# Nanobody mutations against a Rhodocyclaceae DUF3240 protein

Target, a DUF3240 domain-containing protein from a Rhodocyclaceae bacterium: MSSTRHNACLKLILPSALEEQVIDHLLRHPEGVGPFLAYRADGHGRPGSIASSGEQVRGRAARVVVEIQLDAGRAPALVAGLKAELPNADIAWWLTPLMDSGDFS

Starting nanobody: QVQLVESGGGLVQAGGSLRLSCAASGSSFNIYLAGWYRQAPGKQRELVAAITKGGNIQYADSVKGRFTISRDNAKNTVYLQMNSLKPGDTAVYYCNLFLKRGDIFEPYWGQGTQVTVSS

Backbone model:
Amino acid sequence: MSSTRHNACLKLILPSALEEQVIDHLLRHPEGVGPFLAYRADGHGRPGSIASSGEQVRGRAARVVVEIQLDAGRAPALVAGLKAELPNADIAWWLTPLMDSGDFS
Amino acid sequence: QVQLVESGGGLVQAGGSLRLSCAASGSSFNIYLAGWYRQAPGKQRELVAAITKGGNIQYADSVKGRFTISRDNAKNTVYLQMNSLKPGDTAVYYCNLFLKRGDIFEPYWGQGTQVTVSS
Repeated sequence: MSSTRHNACLKLILPSALEEQVIDHLLRHPEGVGPFLAYRADGHGRPGSIASSGEQVRGRAARVVVEIQLDAGRAPALVAGLKAELPNADIAWWLTPLMDSGDFS
Repeated sequence: QVQLVESGGGLVQAGGSLRLSCAASGSSFNIYLAGWYRQAPGKQRELVAAITKGGNIQYADSVKGRFTISRDNAKNTVYLQMNSLKPGDTAVYYCNLFLKRGDIFEPYWGQGTQVTVSS
């Protein structure tokens, strides 16, 4: 059987207001993009953290994390394209190797 | 296994119409994102039309007003209605679907269907 083409995971951390625009970008540039997952992280939902003083401020910008399996060679162009479309957006990203992947199907 | 079945391409006179279909077969899943792309010989693949889960639709400028993308979630099918066809629309048309399987959005590409518009 052929080997997987996806050897990297790109993680994007973005304001929830930008979720639709980022996903629309993936639709317009789908080549080399593999499976992805999007989930929320908000002001009292930071993984592994506890809100200080119990005073949760309503209206904090919620975050969305998008994890994309992709070809590592495609990642720089995808990041550059997102940055060009969303200059100065409050988006963090990092790229990690993906040693293996699969499902139980 | 998920399989995509594209249909509806062929040869048509300029000014005519075609309706492309892209159906996903397999177990239960929902189309989350869908798009149609085309590639003419010697050119780069370009987006023709896309529709998101939220119902946002995008069209390439060259097809606005002539092409309509739609989806039938009950049939797991995406359509591209192509009206007022021009010779410049001649290309291989590919569908791309992102299907939600549990919590993962997985991309699937069709094999492509030829559309040829003659004068």

The target site spans a helix (I23, L27, R28), a loop (P30, E31, V33) and a strand (G34 to R40). Initially, the binder's CDR1 meets the helix, CDR3 lies along the strand, and the framework reaches the helix and loop. Numbering is sequential along each chain and follows no antibody scheme.

All structures and outcomes here are computed, with no experimental confirmation.

## Design 1: N56R

N56 in CDR2 only grazes target E20 and D24. With arginine, predicted binding is essentially unchanged, so the start remains the working design. R56 forms a salt bridge with target D24, perhaps offset by binder L33 losing target F36.

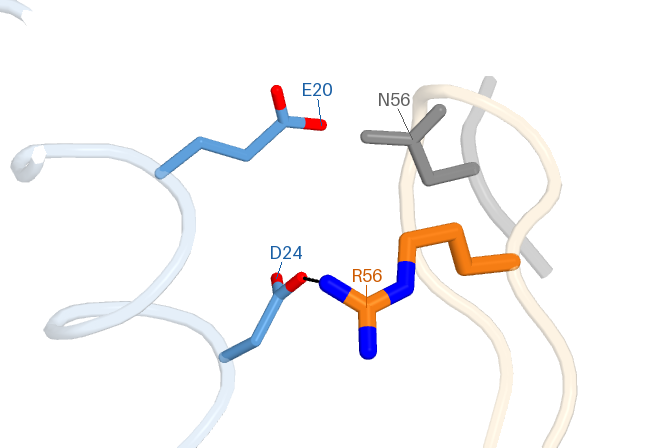
N56R beside target E20 and D24, with the old side chain gray, the new one orange and target residues blue. These views use one predicted model apiece and draw its polar contacts as dashes; some don't hold up in repeat predictions, and the text doesn't count them.

## Design 2: A34Q/N96T

A34 in CDR1 brushes target L27, and N96 in CDR3 brushes target P30. The modelled interaction stays about level, and neither mutation is kept. Neither new residue makes steady contact. The pose shifts, gaining packing on target I23 but losing other packing and the salt bridge to target E31.

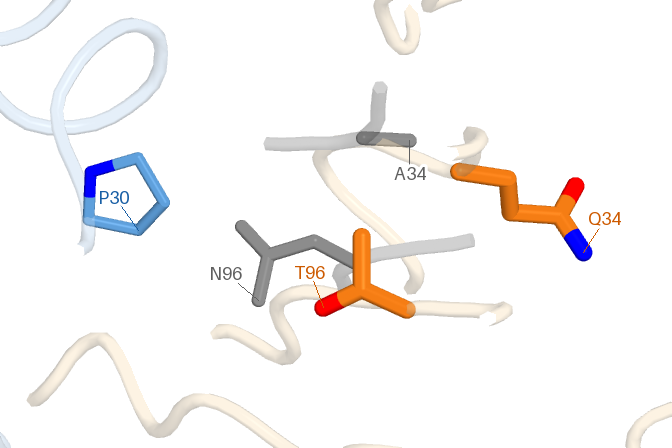
A34Q/N96T with target P30.

## Design 3: L33F/A50E/F98L/I104F

L33 (CDR1) and F98 (CDR3) share target L27 and F36, A50 (CDR2) skims L27, and I104 (CDR3) rests on target P35 and L37. This design is a poorer predicted binder and is dropped. It has no reliable pose, so contacts cannot explain the loss.

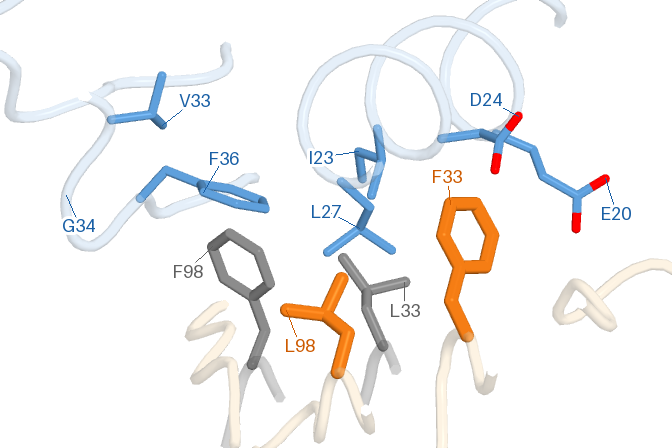
L33F and F98L with target I23, L27, V33 and F36.

## Design 4: L33R

Binder L33 sits against hydrophobic target residues I23, L27 and F36. With arginine the modelled interaction gets much stronger, and this becomes the working design.

R33 hydrogen-bonds to the target L27 backbone and lies along L27 and R28. The pose shifts, bringing binder Y32, N96 and F105 onto target L27, P30 and I23, respectively, while binder Y37 loses its bond to L27. Arginine probably suits this spot because its aliphatic stem can pack while its tip reaches a carbonyl near the helix end.

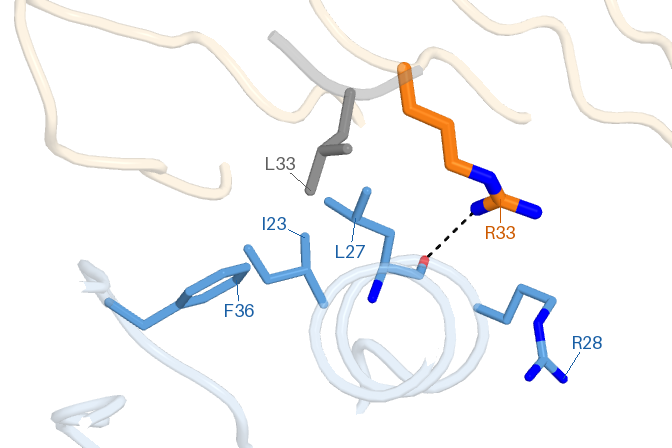
L33R with target I23, L27, R28 and F36.

## Design 5: F98M/R101L/D103N/P107K

In CDR3, F98 covers target L27, P30 and F36, and P107 covers target G34 and P35. Binder R101 grazes the target's C-terminus, and binder D103 its strand. The set is predicted to weaken binding sharply and is discarded. No dependable pose emerges, though disturbed packing at 98 and 107 is a plausible cause.

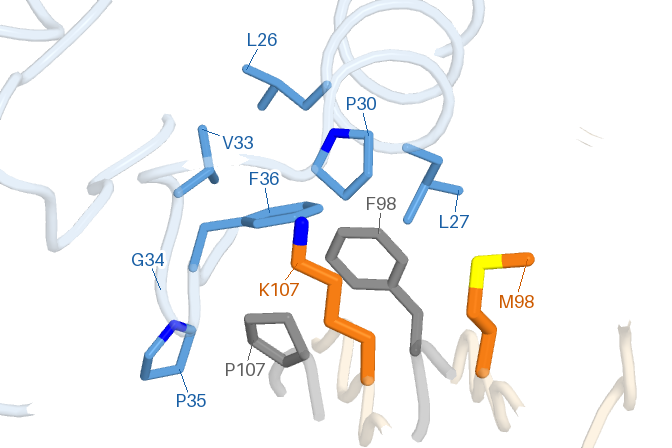
F98M and P107K with target L27, P30, G34, P35 and F36.

## Design 6: F98W/D103R

Binder F98 contacts target L27, P30 and F36, while binder D103 hardly reaches F36 and L37. The pair is expected to enhance affinity and joins the working design.

W98 keeps that packing and adds a hydrogen bond to the target L27 backbone, whereas R103 makes only glancing contact. The indole NH, a donor that phenylalanine lacks, offers a likely explanation, but neither mutation is tested alone.

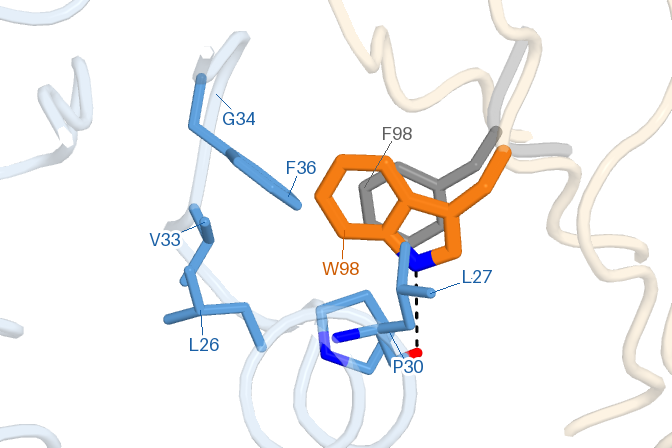
F98W with target L27, P30, V33 and F36.

## Design 7: I104L/P107N

Binder I104 now only skims the target strand, and P107 rests on target G34 and P35. Predicted affinity barely moves, and the working design stands. L104 packs against target P35 and L37, and N107 hydrogen-bonds to the backbone of target P30 and V33. These gains may simply replace the packing lost from binder P107 and E106.

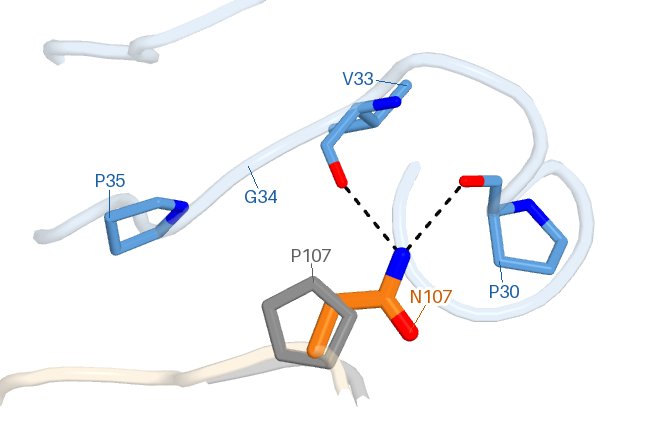
P107N with target P30, V33, G34 and P35.

## Design 8: R33I/N96S/R103L/F105E

Binder R33 bonds to target L27, N96 meets target P30, and R103 brushes the strand. F105 covers target I23, L27 and F36 and pairs with the F36 backbone. The result is a far poorer predicted binder and is not kept. Its pose is uncertain, but removing the R33 bond and placing a charge against a hydrophobic patch could both be costly.

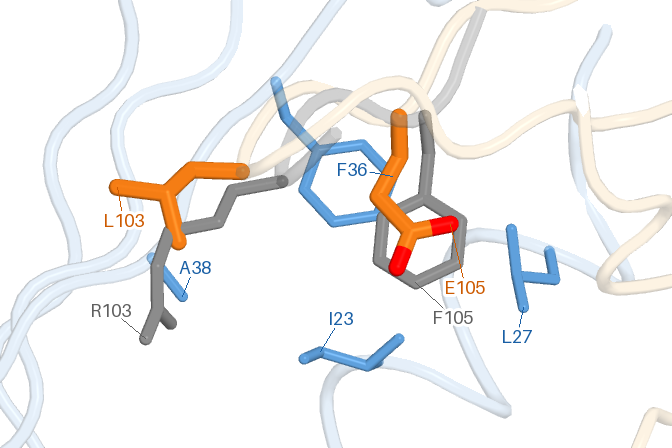
R103L and F105E with target I23, L27, F36 and A38.

## Design 9: I57L/R103S/I104M/E106Y

I57 in CDR2 has no steady contact, R103 and I104 graze the target strand, and E106 leans on target P35. Together the mutations are expected neither to help nor to hurt, and are left out. M104 packs along target P35 to L37 and Y106 retains P35, suggesting that these positions are tolerant.

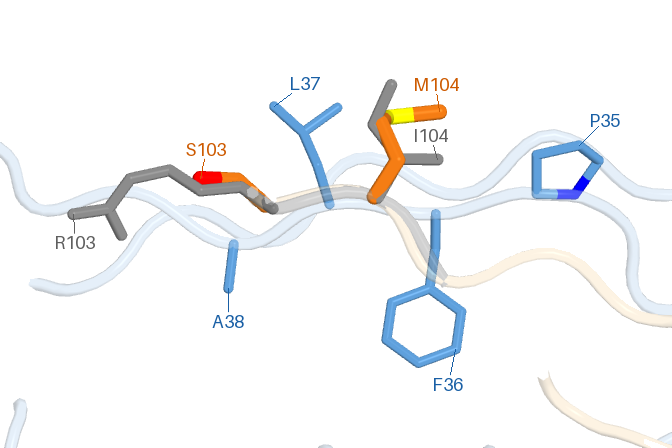
R103S and I104M with target P35, F36, L37 and A38.

## Design 10: R33F/W98G/R103W/P107R

Binder R33 and W98 both hydrogen-bond to target L27, while R103 skims the strand and P107 sits on target G34 and P35. The modelled interaction gets much weaker, so the set is dropped.

In a shifted pose, F33 still packs on the helix but makes no hydrogen bond, and G98 scarcely reaches it. W103 meets target L37, and R107 bonds to the backbone of target L26 and V33. These additions apparently cannot make up for the losses at 33 and 98.

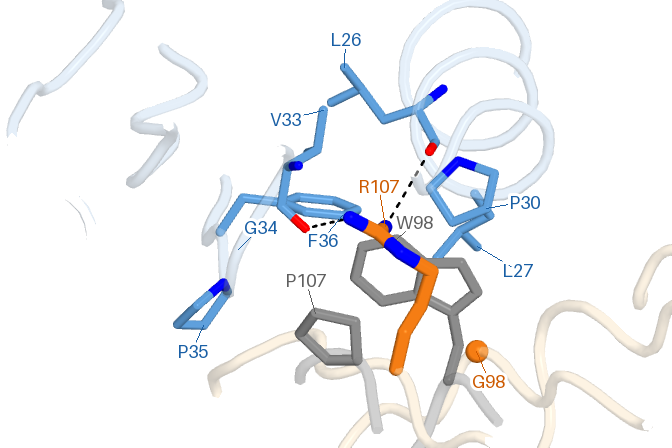
W98G and P107R with target L26, L27, P30, V33 and F36.

## Design 11: I104L

Binder I104 lightly touches target P35, F36 and L37. Leucine leaves predicted binding about the same and is not adopted. It settles on target L37, a contact that seems to add little by itself.

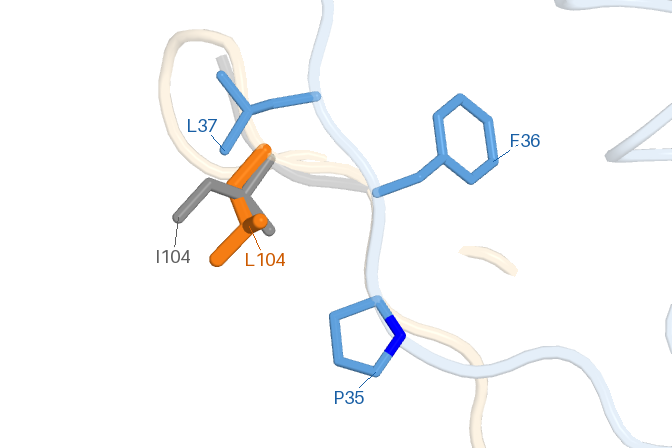
I104L with target P35, F36 and L37.

## Design 12: F105V

The ring of binder F105 spans target I23, L27 and F36. Valine is expected to reduce affinity, so phenylalanine stays. V105 preserves the packing and backbone bond with target F36 but loses I23 and L27, probably because it is too short to reach the helix. Binder P107 also loses target P35.

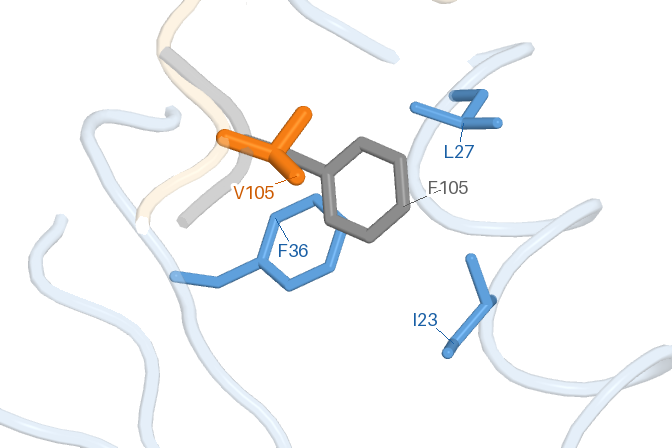
F105V with target I23, L27 and F36.

## Design 13: Q58A/F105L

Q58 in CDR2 grazes target R28, and F105 bridges the target's helix and strand. This pair is predicted to weaken binding and is set aside. A58 has no steady contact, and L105, like valine, holds target F36 but misses the helix. That suggests a need for an aromatic ring, although Q58A may contribute.

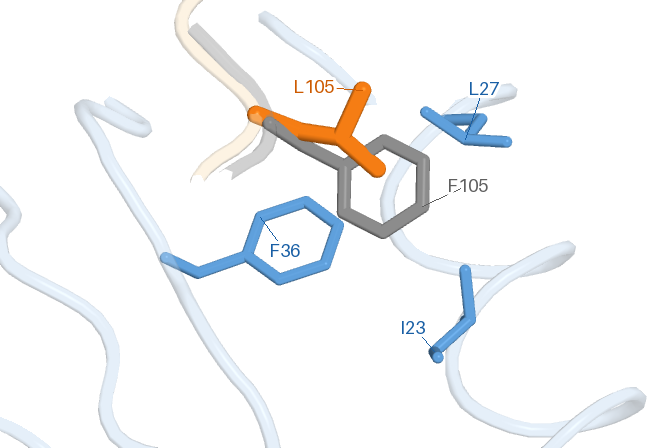
F105L with target I23, L27 and F36.

## Design 14: I104L/F105Y

Binder I104 brushes the strand beside F105, which lies on target I23, L27 and F36. The modelled interaction holds steady, and the working design is unchanged. Y105 retains target I23 and F36, including the backbone bond, consistent with either ring serving here. L104 meets target L37, and binder R103 gains a backbone bond with target A38.

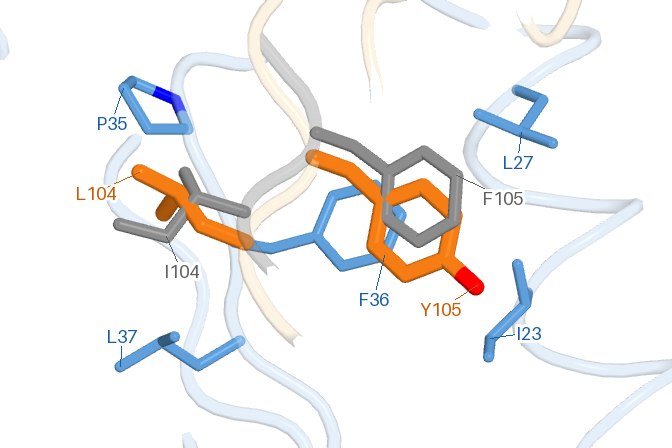
I104L/F105Y with target I23, L27, P35, F36 and L37.

## Design 15: R33N/N96S

Binder R33 bonds to target L27 and lies along R28, while N96 touches target P30. These mutations are expected to hurt greatly and are not kept. No trustworthy pose results. Asparagine may be too short to replace arginine, but N96S could share the blame.

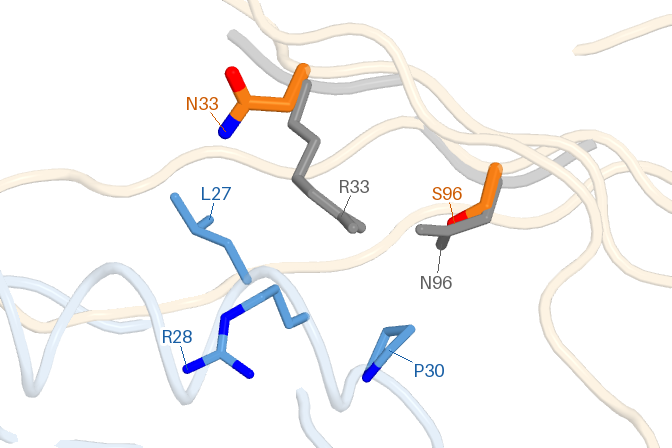
R33N/N96S laid onto the working design's pose, with target L27, R28 and P30.

## Design 16: Y32A/T52D/I104L/F105Y

Y32 in CDR1 rests on target L27, and T52 in CDR2 has no steady contact. I104 skims the strand, and F105 covers target I23, L27 and F36. The combination is a better predicted binder and becomes the working design.

L104 and Y105 make the same contacts as in design 14, while binder W98 gains target V33 and R103 gains target Y39. Because I104L/F105Y alone is neutral, Y32A, T52D or both probably matter, perhaps in concert with that pair. Their own contacts do not explain why: A32 hardly touches target L27, and D52 has no steady partner.

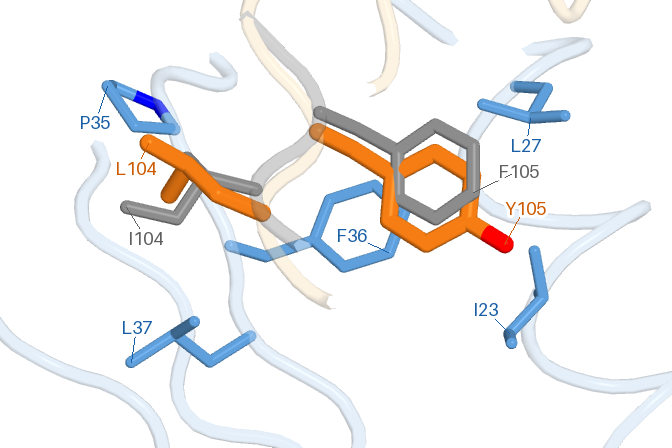
I104L and F105Y with target I23, L27, P35, F36 and L37.

## Design 17: Y105I/P107I

Binder Y105 contacts target I23 and F36, and P107 contacts target G34 and P35. Isoleucine at both is expected to reduce affinity substantially, and neither is kept. The pose is unresolved, but two β-branched residues may fit the strand surface less well than the rings they replace.

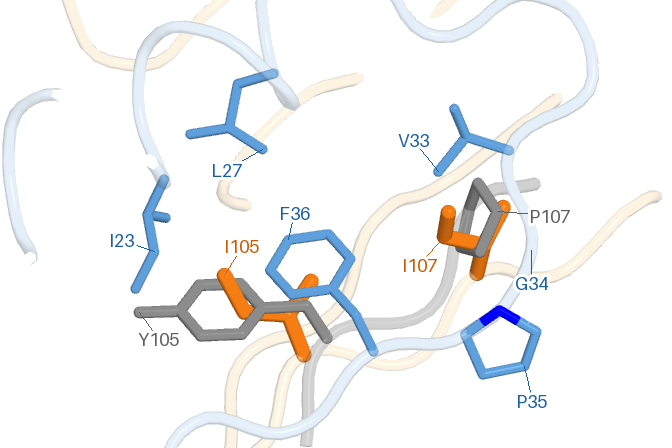
Y105I/P107I with target I23, G34, P35 and F36.

## Final design: Y32A/L33R/T52D/F98W/D103R/I104L/F105Y

Design 16 is the best overall, a far better predicted binder than the start, with a confidently modelled interface.

Final sequence: QVQLVESGGGLVQAGGSLRLSCAASGSSFNIARAGWYRQAPGKQRELVAAIDKGGNIQYADSVKGRFTISRDNAKNTVYLQMNSLKPGDTAVYYCNLWLKRGRLYEPYWGQGTQVTVSS

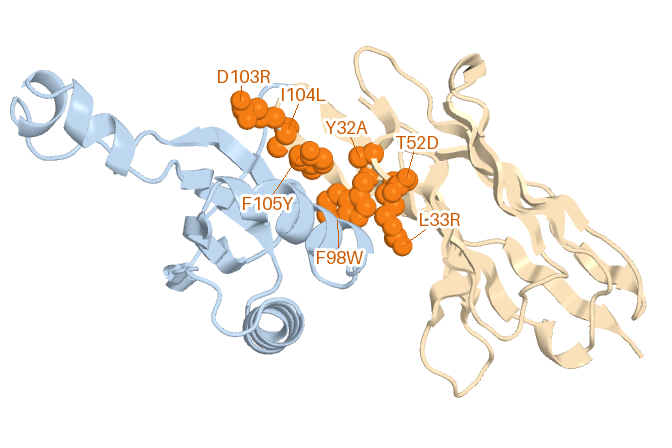
The final complex, with the target pale blue, the binder pale orange and side chains that differ from the start as orange spheres.

## What this target wants

The predictions favor side chains that pack around target L27 while donating hydrogen bonds to its backbone. Arginine at binder position 33 has the clearest support, and tryptophan at 98 fits the same pattern. At binder 105, they favor phenylalanine or tyrosine, whose ring reaches target I23 while the backbone pairs with target F36.

Around this core, binder Y37, N96 and W109 surround target P30, binder R45 forms a salt bridge with target E31, and binder P107 covers target G34 and P35. Binder positions 103, 104 and 106 appear to accept varied side chains, and extra contacts there bring little predicted gain by themselves.

The predictions disfavor smaller aliphatic residues at 105. Every design that replaces R33 or removes the aromatic ring at 98 also fares worse, as do those with lysine, arginine or isoleucine at 107, where asparagine is tolerated. These last warnings come from combined mutations, so each position's share is uncertain.